Replacements in a nanobody modelled against a MarR-type protein

The target was an HTH marR-type domain-containing protein from Mycobacteriales.

Target sequence, possibly a single domain of the protein: MSEDHEPWQSPVHRDLVAELLRMSRRKGLLPPSVGLEKSAFAILWVLSDGRPRTLRQLTEELELEQSTVNRQVNAAIKHGYLERFEVEDSLSKLIRPTDAGREAFRRDGLLRAERLEQVFADLAPGSPEALLHELRAFNDAYERTQDRHGAGQRDSKSDQRFKRGMV

Starting nanobody, numbered sequentially along the chain: QVKLEESGGGLVQAGGSLRLSCAASGSVSKIFDMGWFRQAPGKEREFVADIFRNPDWPYYADSVKGRFTIYRDNYKNTVYLQMNSLKPEDTAVYYCNAIVVRGSQHYWGQGTQVTVSS

This is the structural model for those sequences.
Amino acid sequence: MSEDHEPWQSPVHRDLVAELLRMSRRKGLLPPSVGLEKSAFAILWVLSDGRPRTLRQLTEELELEQSTVNRQVNAAIKHGYLERFEVEDSLSKLIRPTDAGREAFRRDGLLRAERLEQVFADLAPGSPEALLHELRAFNDAYERTQDRHGAGQRDSKSDQRFKRGMV
Amino acid sequence: QVKLEESGGGLVQAGGSLRLSCAASGSVSKIFDMGWFRQAPGKEREFVADIFRNPDWPYYADSVKGRFTIYRDNYKNTVYLQMNSLKPEDTAVYYCNAIVVRGSQHYWGQGTQVTVSS
Repeated sequence: MSEDHEPWQSPVHRDLVAELLRMSRRKGLLPPSVGLEKSAFAILWVLSDGRPRTLRQLTEELELEQSTVNRQVNAAIKHGYLERFEVEDSLSKLIRPTDAGREAFRRDGLLRAERLEQVFADLAPGSPEALLHELRAFNDAYERTQDRHGAGQRDSKSDQRFKRGMV
Repeated sequence: QVKLEESGGGLVQAGGSLRLSCAASGSVSKIFDMGWFRQAPGKEREFVADIFRNPDWPYYADSVKGRFTIYRDNYKNTVYLQMNSLKPEDTAVYYCNAIVVRGSQHYWGQGTQVTVSS
């Protein structure tokens, strides 16, 4: 008897991929005219640990094409959320948030939190906690299996930033 | 709905250190940000530092950068302000502030006096 099962055809697998795409295609929890664009939010999230980045470093952390990240950075600079500055004895410029960028990130976060509360209120009690638990387990498993192939090594940035709070 | 209690103020000589604490109670799950403001006699209240939640993103007024550190206790609803290299200009009443999710409402503590003698 030969093996004839193709596990990638599982209905759960297809349904999970469909839900991930559904979330990915959403423009966000807020109308576009109110909140930050997804790209600006993602860049500001990376920079929130207080460490400025080169374009190359941002590209690596965002896992996008460098030309895409360059356009996103330039757009965020034009909106006043980011700035470039020079490093002594280096040809590479660094990128950091402005005060306006940090404030926009805070304002967007408050509005998204309010929206998320509305969504959670429509769910059964305990559902937000269960969703968090399963998403965390999924991400942890994904990272463990990716690390076996020598792919990037990343620690939780929030815990490290808190413990090191000083520059 | 949210109550903030500050502690840790006092009298200290210039160059000294103090740590302020702000413990939140009540509807703490709704708290989005916590931070510190201060008011010297005859002056307007001014921003000192705040810290966003998830990710933790501290931010400081220019006058305190490098001397003050704000951080959160993950297991308590408490934020701290570690103040090092204190100067007479830091003398003020320090107020804890919290912003909650619904309506971006601000809550304030009663204030704690910090006095830095030269």

All structures and binding outcomes here were computed, and none should be taken as a measurement.

Ile51Val + Asp56Tyr + Ile99Ala + Val101Arg: predicted binding deteriorated sharply from that of the starting design, which remained the parent sequence. In the nanobody's CDR3 loop, Ile99 had rested against target Leu110, and Val101 against target Ala113 and Glu114, while the two CDR2 positions had only grazed the target. The mutant could not be placed reliably. Shrinking one hydrophobic side chain and making another long and charged may have spoiled the CDR3 fit.

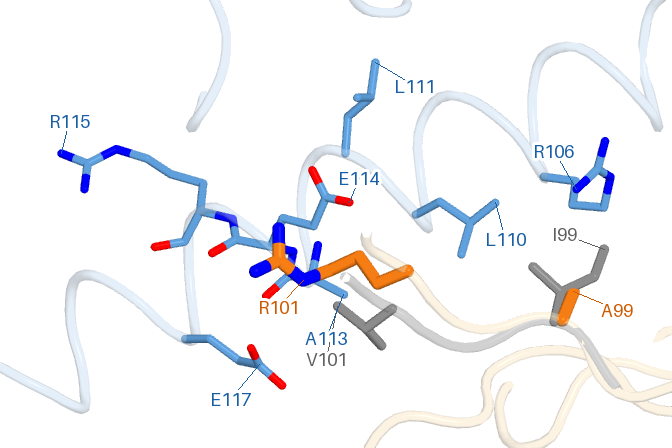
Val101Arg and Ile99Ala overlaid on the parent pose near target Leu110, Ala113 and Glu114, with old side chains gray, new ones orange and target residues blue. Dashes in these pictures mark polar contacts in a single prediction; the text goes by what most predictions agree on, which may be fewer bonds.

For the Lys30Arg + Phe32Tyr + Phe52Leu + Tyr59Met mutant, binding probably improved, and it became the parent sequence. In CDR1, Arg30 kept the salt bridge to target Glu117. Tyr32 lay along a target helix as phenylalanine had, but added hydrogen bonds to the backbone of Gly109 and Leu110, a plausible benefit of its hydroxyl. In CDR2, the smaller Leu52 still met target Arg102, Phe105 and Arg106, while Met59 gave up a hydrogen bond to target Asp99 but stayed against it. No single replacement could be credited.

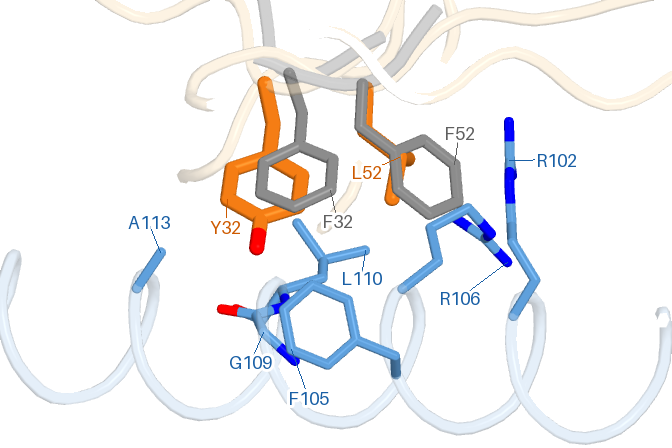
Phe32Tyr and Phe52Leu with target Arg102, Phe105, Arg106, Gly109 and Leu110.

Asp50Gly + Leu52Ile versus the parent sequence: a large predicted advantage to the parent. Asp50 in CDR2 had held target Arg102 through a salt bridge and a backbone hydrogen bond. Glycine removed the charge, and isoleucine moved the branch at position 52 closer to the backbone. Either could explain why no dependable complex emerged.

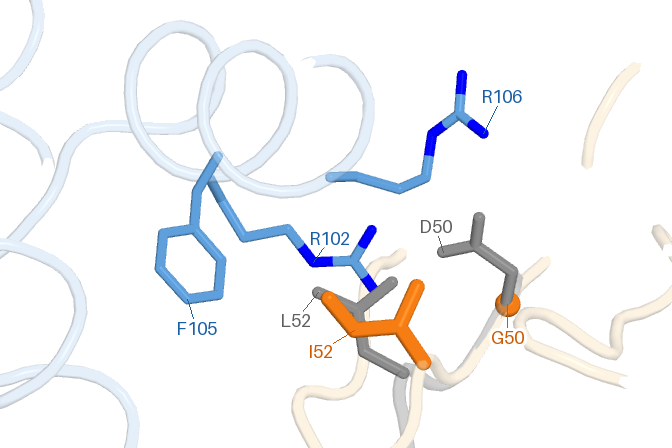
Leu52Ile and Asp50Gly overlaid on the parent pose with target Arg102, Phe105 and Arg106.

Arg53Met + Pro55Val: predicted binding improved, and both CDR2 replacements were carried forward. Pro55 had leaned on target Ser48, whereas Val55 also reached Trp45, whose ring suits a hydrophobic partner. Position 53 made no lasting contact before or after, though an indirect effect remained possible. Nanobody Tyr32 gained contact with target Arg106 and lost its hydrogen bond to Gly109.

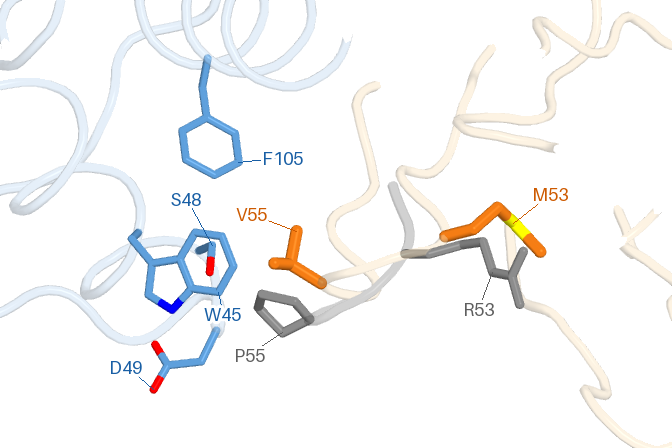
Pro55Val and Arg53Met with target Trp45, Ser48 and Phe105.

For the Tyr32Arg + Trp57Ile mutant, binding probably deteriorated greatly, and it was discarded. Trp57 in CDR2 had spanned target Leu44, Ser48, Pro97, Arg102 and Phe105, bridging helices and a strand, and isoleucine was likely too small for that job. Arg32 meanwhile traded a ring for a positive charge near target Arg106. The mutant's position on the target was unresolved.

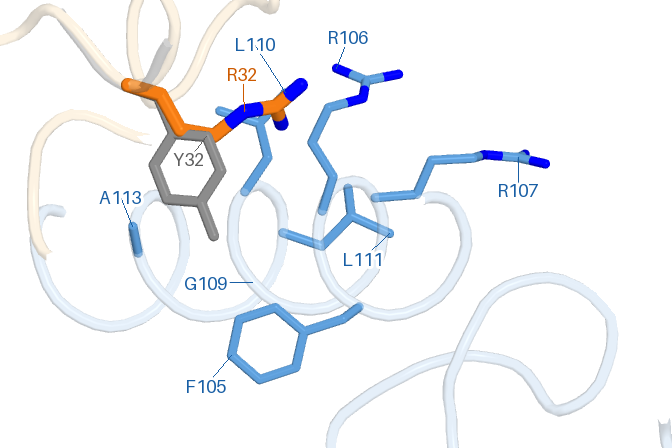
Tyr32Arg overlaid on the parent pose with target Arg106, Gly109 and Leu110.

Asp50Asn + Pro58Met versus the parent sequence: the predictions strongly favored the parent. Neutral Asn50 lost both bonds to target Arg102 and merely brushed Arg106, while CDR2 position 58 stayed peripheral. Nanobody Leu52 and Trp57 also lost interactions with target Arg102. Because asparagine resembles aspartate in shape, the negative charge seemed to be what organized this region.

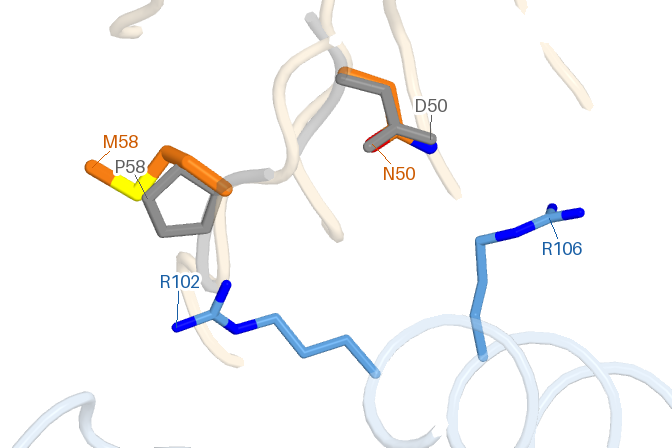
Asp50Asn and Pro58Met with target Arg102 and Arg106.

Asp33Leu + Val55Asn: predicted binding deteriorated, so the parent sequence stood. Leu33 in CDR1 still touched target Arg106 but could not keep aspartate's salt bridge. Nanobody Asp50 switched from target Arg102 to Arg106, suggesting that each arginine needed its own acidic partner. Asn55 exchanged valine's packing against target Trp45 and Ser48 for a hydrogen bond to Ser48.

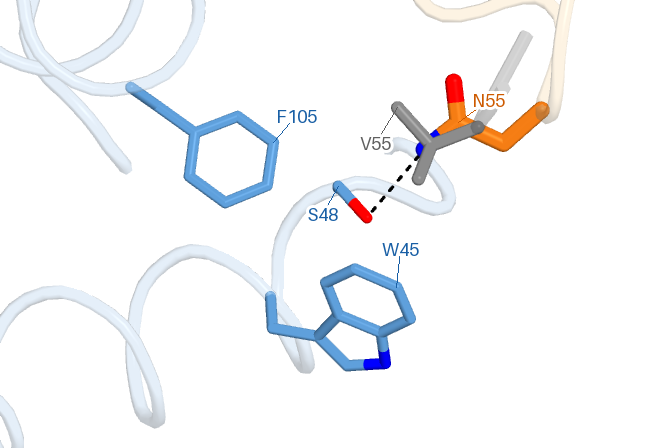
Val55Asn with target Trp45, Ser48 and Phe105.

For the Pro58Gly + Val101Arg mutant, binding probably became much weaker, and neither replacement was kept. Val101 had nestled against target Ala113, Glu114 and Glu117. Arginine might seem a natural partner for those glutamates, yet no credible complex formed in the model. It may have been too long for the space, or glycine may have loosened CDR2.

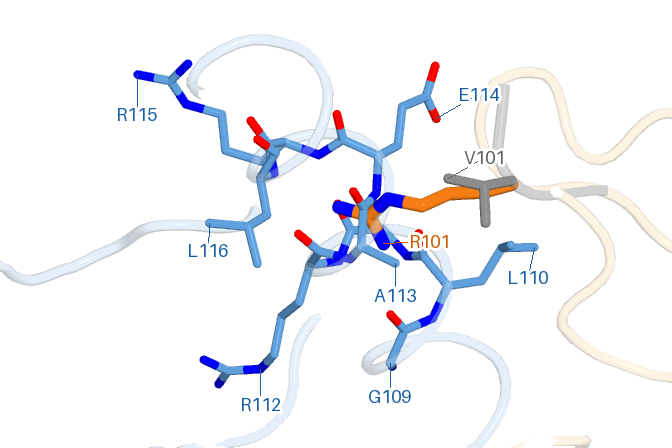
Val101Arg overlaid on the parent pose with target Leu110, Ala113 and Glu114.

Tyr32Ser + Leu52Asn + Trp57His + Val100Thr versus the parent sequence: the parent kept a wide predicted lead. Tyr32, Leu52 and Trp57 had covered the target helix from Arg102 to Leu110, while Val100 in CDR3 had only skimmed Leu110. More polar, mostly smaller side chains presumably buried too little of that surface, and the mutant found no settled placement.

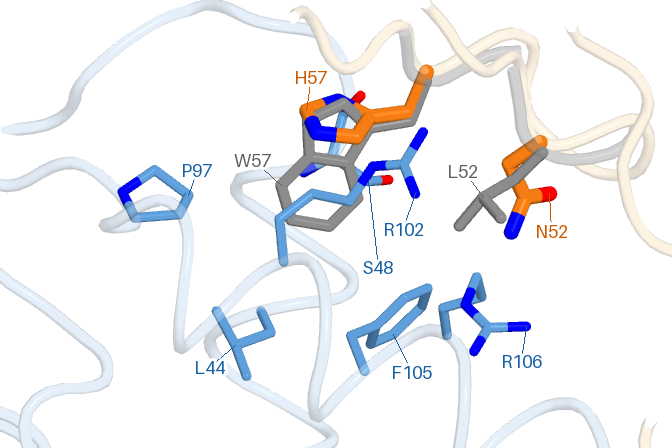
Trp57His and Leu52Asn overlaid on the parent pose with target Leu44, Pro97, Arg102 and Phe105.

Asn54Ile + His106Asn: predicted binding improved, making this mutant the parent sequence. Asn54 in CDR2 had hardly reached target Trp45, whereas Ile54 settled against it, plausibly extending the hydrophobic patch beside Val55. Nanobody position 106, in CDR3, had no persistent contact in either form. Nanobody Tyr32 also gained a hydrogen bond to the backbone of target Arg106, and Ser104 met target Leu110, so the gain may have had several sources.

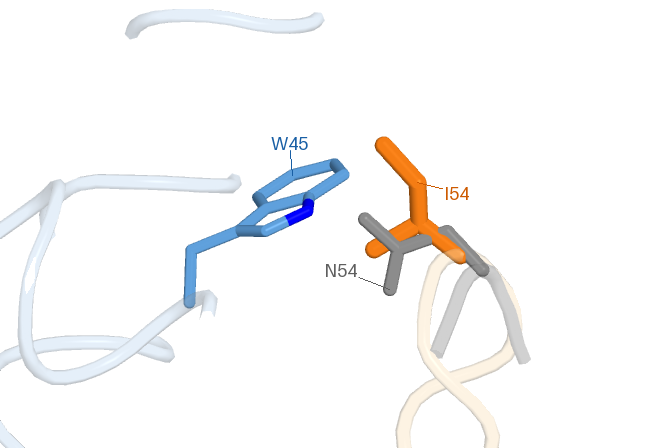
Asn54Ile with target Trp45.

For the Arg30Lys + Leu52Phe mutant, binding probably deteriorated greatly, and it was dropped. Both replacements restored starting residues. Lys30 still paired with target Glu117, and Phe52 met the same target residues as leucine. However, nanobody Tyr32 lost its hydrogen bonds to the target backbone, and Asp50 its backbone hydrogen bond to target Arg102. The larger ring may have unseated these neighbors.

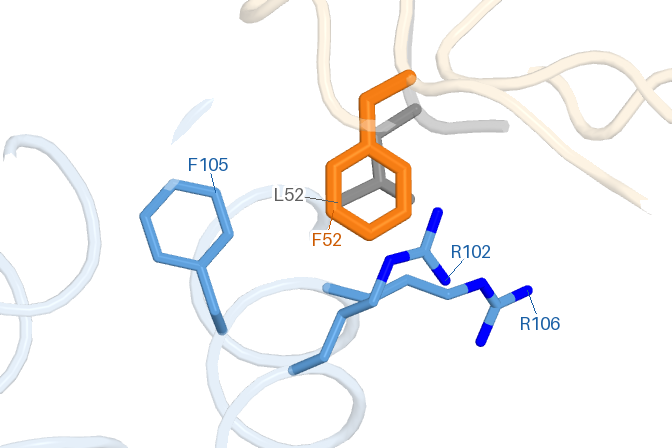
Leu52Phe with target Arg102, Phe105 and Arg106.

Leu52Trp + Ile54Glu + Trp57Phe + Ile99Val versus the parent sequence: the parent was far ahead in predicted binding and stayed. The mutant added bulk where Leu52 met target Phe105, put a charge beside target Trp45, and trimmed both the broad Trp57 ring and the side chain facing target Leu110. With no trustworthy complex, the causes could not be separated.

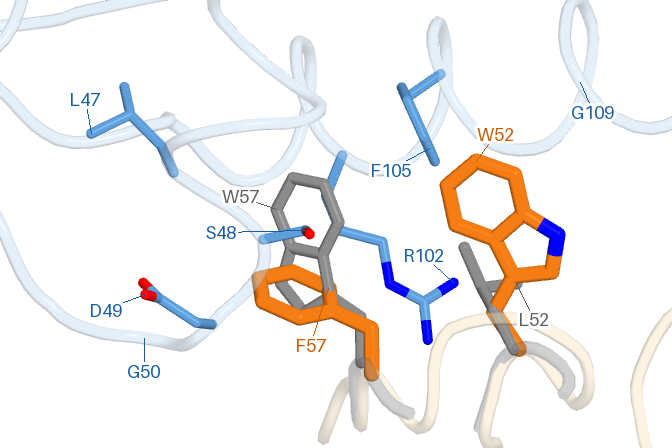
Trp57Phe and Leu52Trp overlaid on the parent pose with target Ser48, Arg102 and Phe105.

Leu52Phe + Val55Asn + Met59Tyr + Arg102Pro: predicted binding deteriorated, leaving the parent sequence in place. Asn55 and Tyr59 added hydrogen bonds to target Ser48 and Asp99, respectively, and the nanobody's own position 102, in CDR3, remained marginal. Phe52 kept leucine's contacts, but nanobody Tyr32 again lost its hydrogen bonds to the target backbone. The recurrence supported the idea that Phe52 and Tyr32 fitted poorly together.

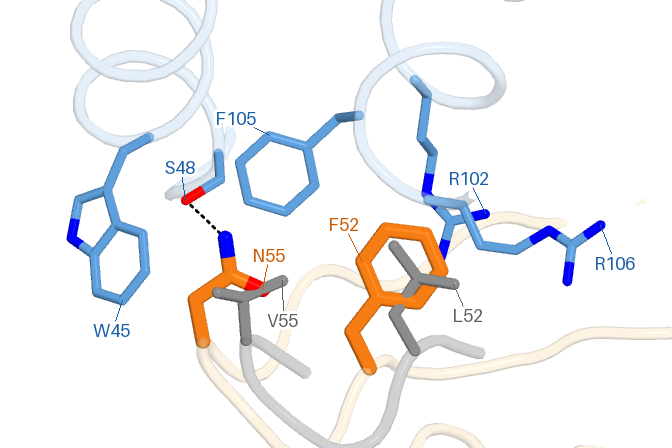
Val55Asn and Leu52Phe with target Trp45, Ser48, Arg102, Phe105 and Arg106.

For the Trp57Thr + Val101Arg mutant, binding probably fell steeply, and it was set aside. Threonine could hardly fill tryptophan's place between target Leu44, Pro97 and Phe105, and arginine again displaced the compact valine beside target Ala113. Both ends of the interface changed, and the model gave no reliable arrangement.

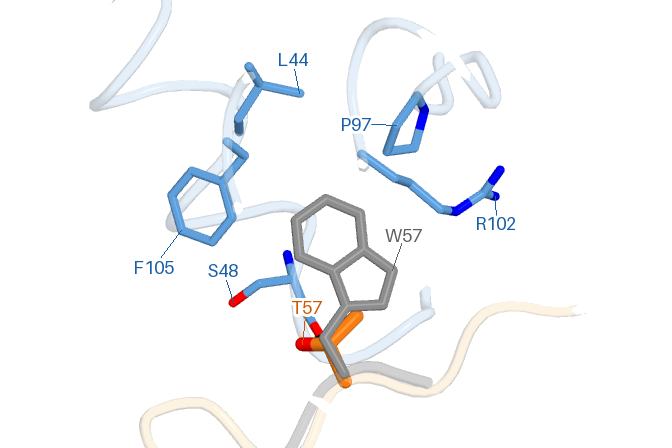
Trp57Thr overlaid on the parent pose with target Leu44, Ser48, Pro97, Arg102 and Phe105.

Tyr32Leu + Val55Ile + Val101Leu + Ser104Gly versus the parent sequence: a large predicted advantage to the parent, which was retained. Leu32 lacked the hydroxyl for bonding to the target backbone, and Gly104 had no side chain to offer target Leu110. The enlarged residues at 55 and 101 might have crowded target Trp45 and Ala113, but the complex was too uncertain to tell.

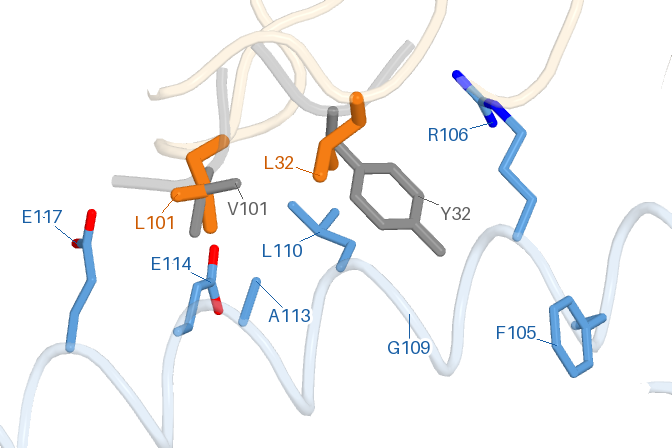
Tyr32Leu and Val101Leu overlaid on the parent pose with target Arg106, Leu110, Ala113 and Glu114.

Arg30Asn + Trp57Tyr: predicted binding deteriorated sharply, and the parent sequence was kept. Asn30 lost the salt bridge to target Glu117. Tyr57 retained target Ser48 and Arg102 but let go of Leu44, Pro97 and Phe105. The nanobody shifted, and its Ile99 left target Leu110. A smaller aromatic ring apparently could not stand in for tryptophan, although the lost charge may have contributed.

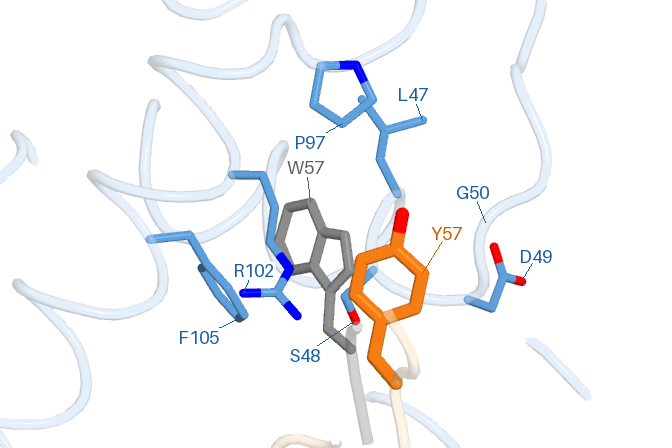
Trp57Tyr with target Ser48, Pro97, Arg102 and Phe105.

For the Tyr32Thr + Met59Val mutant, binding was probably far poorer, and it was not pursued. Tyr32 had reached the backbone of target Arg106 and Leu110, and Met59 had stretched along target Asp99, Arg102 and Glu103. The short, branched replacements likely lacked that reach, even with threonine's hydroxyl, and no convincing placement was found.

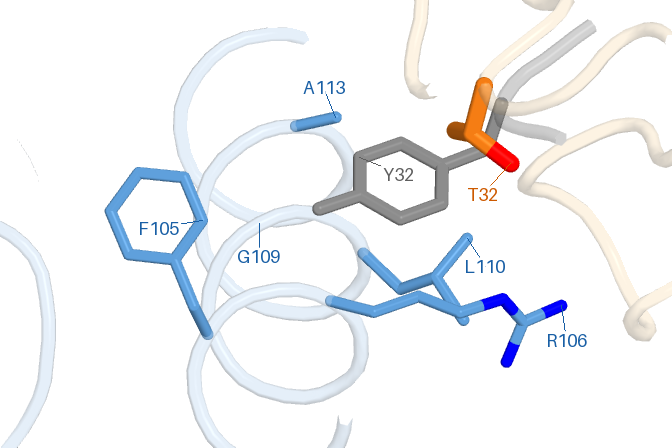
Tyr32Thr overlaid on the parent pose with target Arg106, Gly109, Leu110 and Ala113.

Arg30Asn + Leu52Asp versus the parent sequence: the predictions heavily favored the parent. Asn30 again removed the charge facing target Glu117. Asp52 might have attracted target Arg102 and Arg106, but it also put a charge where leucine had lain against Phe105, probably at a cost in lost hydration. The complex could not be modelled with confidence.

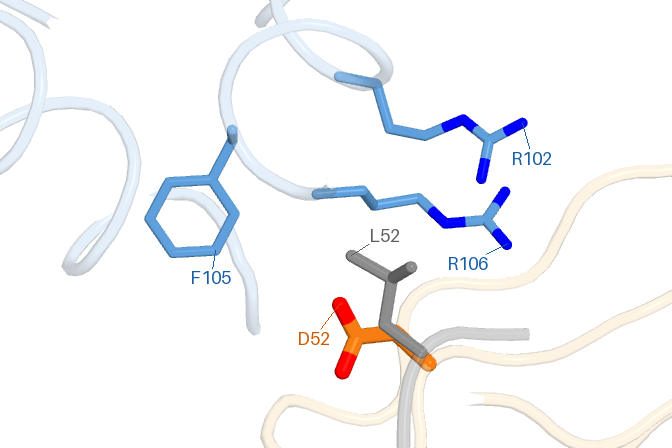
Leu52Asp overlaid on the parent pose with target Arg102, Phe105 and Arg106.

The best design overall carried Lys30Arg + Phe32Tyr + Phe52Leu + Arg53Met + Asn54Ile + Pro55Val + Tyr59Met + His106Asn. It was predicted to bind far better than the start, with a confidently modelled interface.

Final nanobody: QVKLEESGGGLVQAGGSLRLSCAASGSVSRIYDMGWFRQAPGKEREFVADILMIVDWPMYADSVKGRFTIYRDNYKNTVYLQMNSLKPEDTAVYYCNAIVVRGSQNYWGQGTQVTVSS

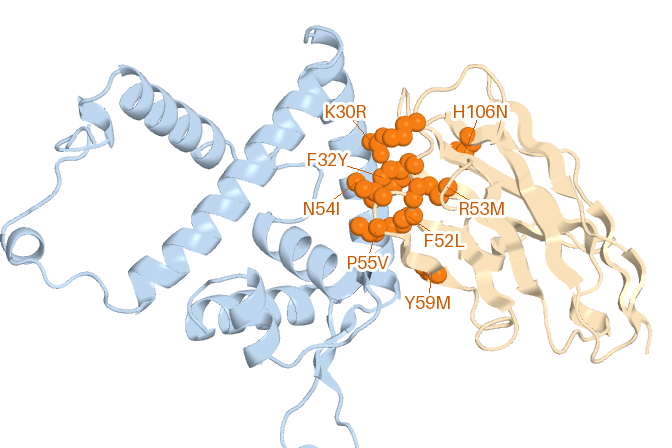
The whole final complex, with the target pale blue, the nanobody pale orange and side chains that differ from the start as orange spheres.

Although replacements were never tested singly, the predictions favored a consistent pattern. Nanobody Trp57 covered the surface around target Leu44, Pro97 and Phe105, while Tyr32 supplied both a ring and a hydroxyl that reached the helix backbone. Acidic Asp33 and Asp50 paired with target Arg106 and Arg102, respectively, and basic Arg30 with target Glu117. Medium-sized hydrophobic side chains filled in the rest: Leu52 against target Phe105, Ile54 and Val55 against target Trp45, Met59 along target Arg102, and Ile99 and Val101 against target Leu110 and Ala113.

The predictions disfavored mutants that replaced Trp57 or Tyr32, removed any of those charges, put a bulky or polar residue at 52, or lengthened the side chain at 101. They favored extending hydrophobic contact around target Trp45 while preserving the salt bridges and the Tyr32 hydrogen bonds.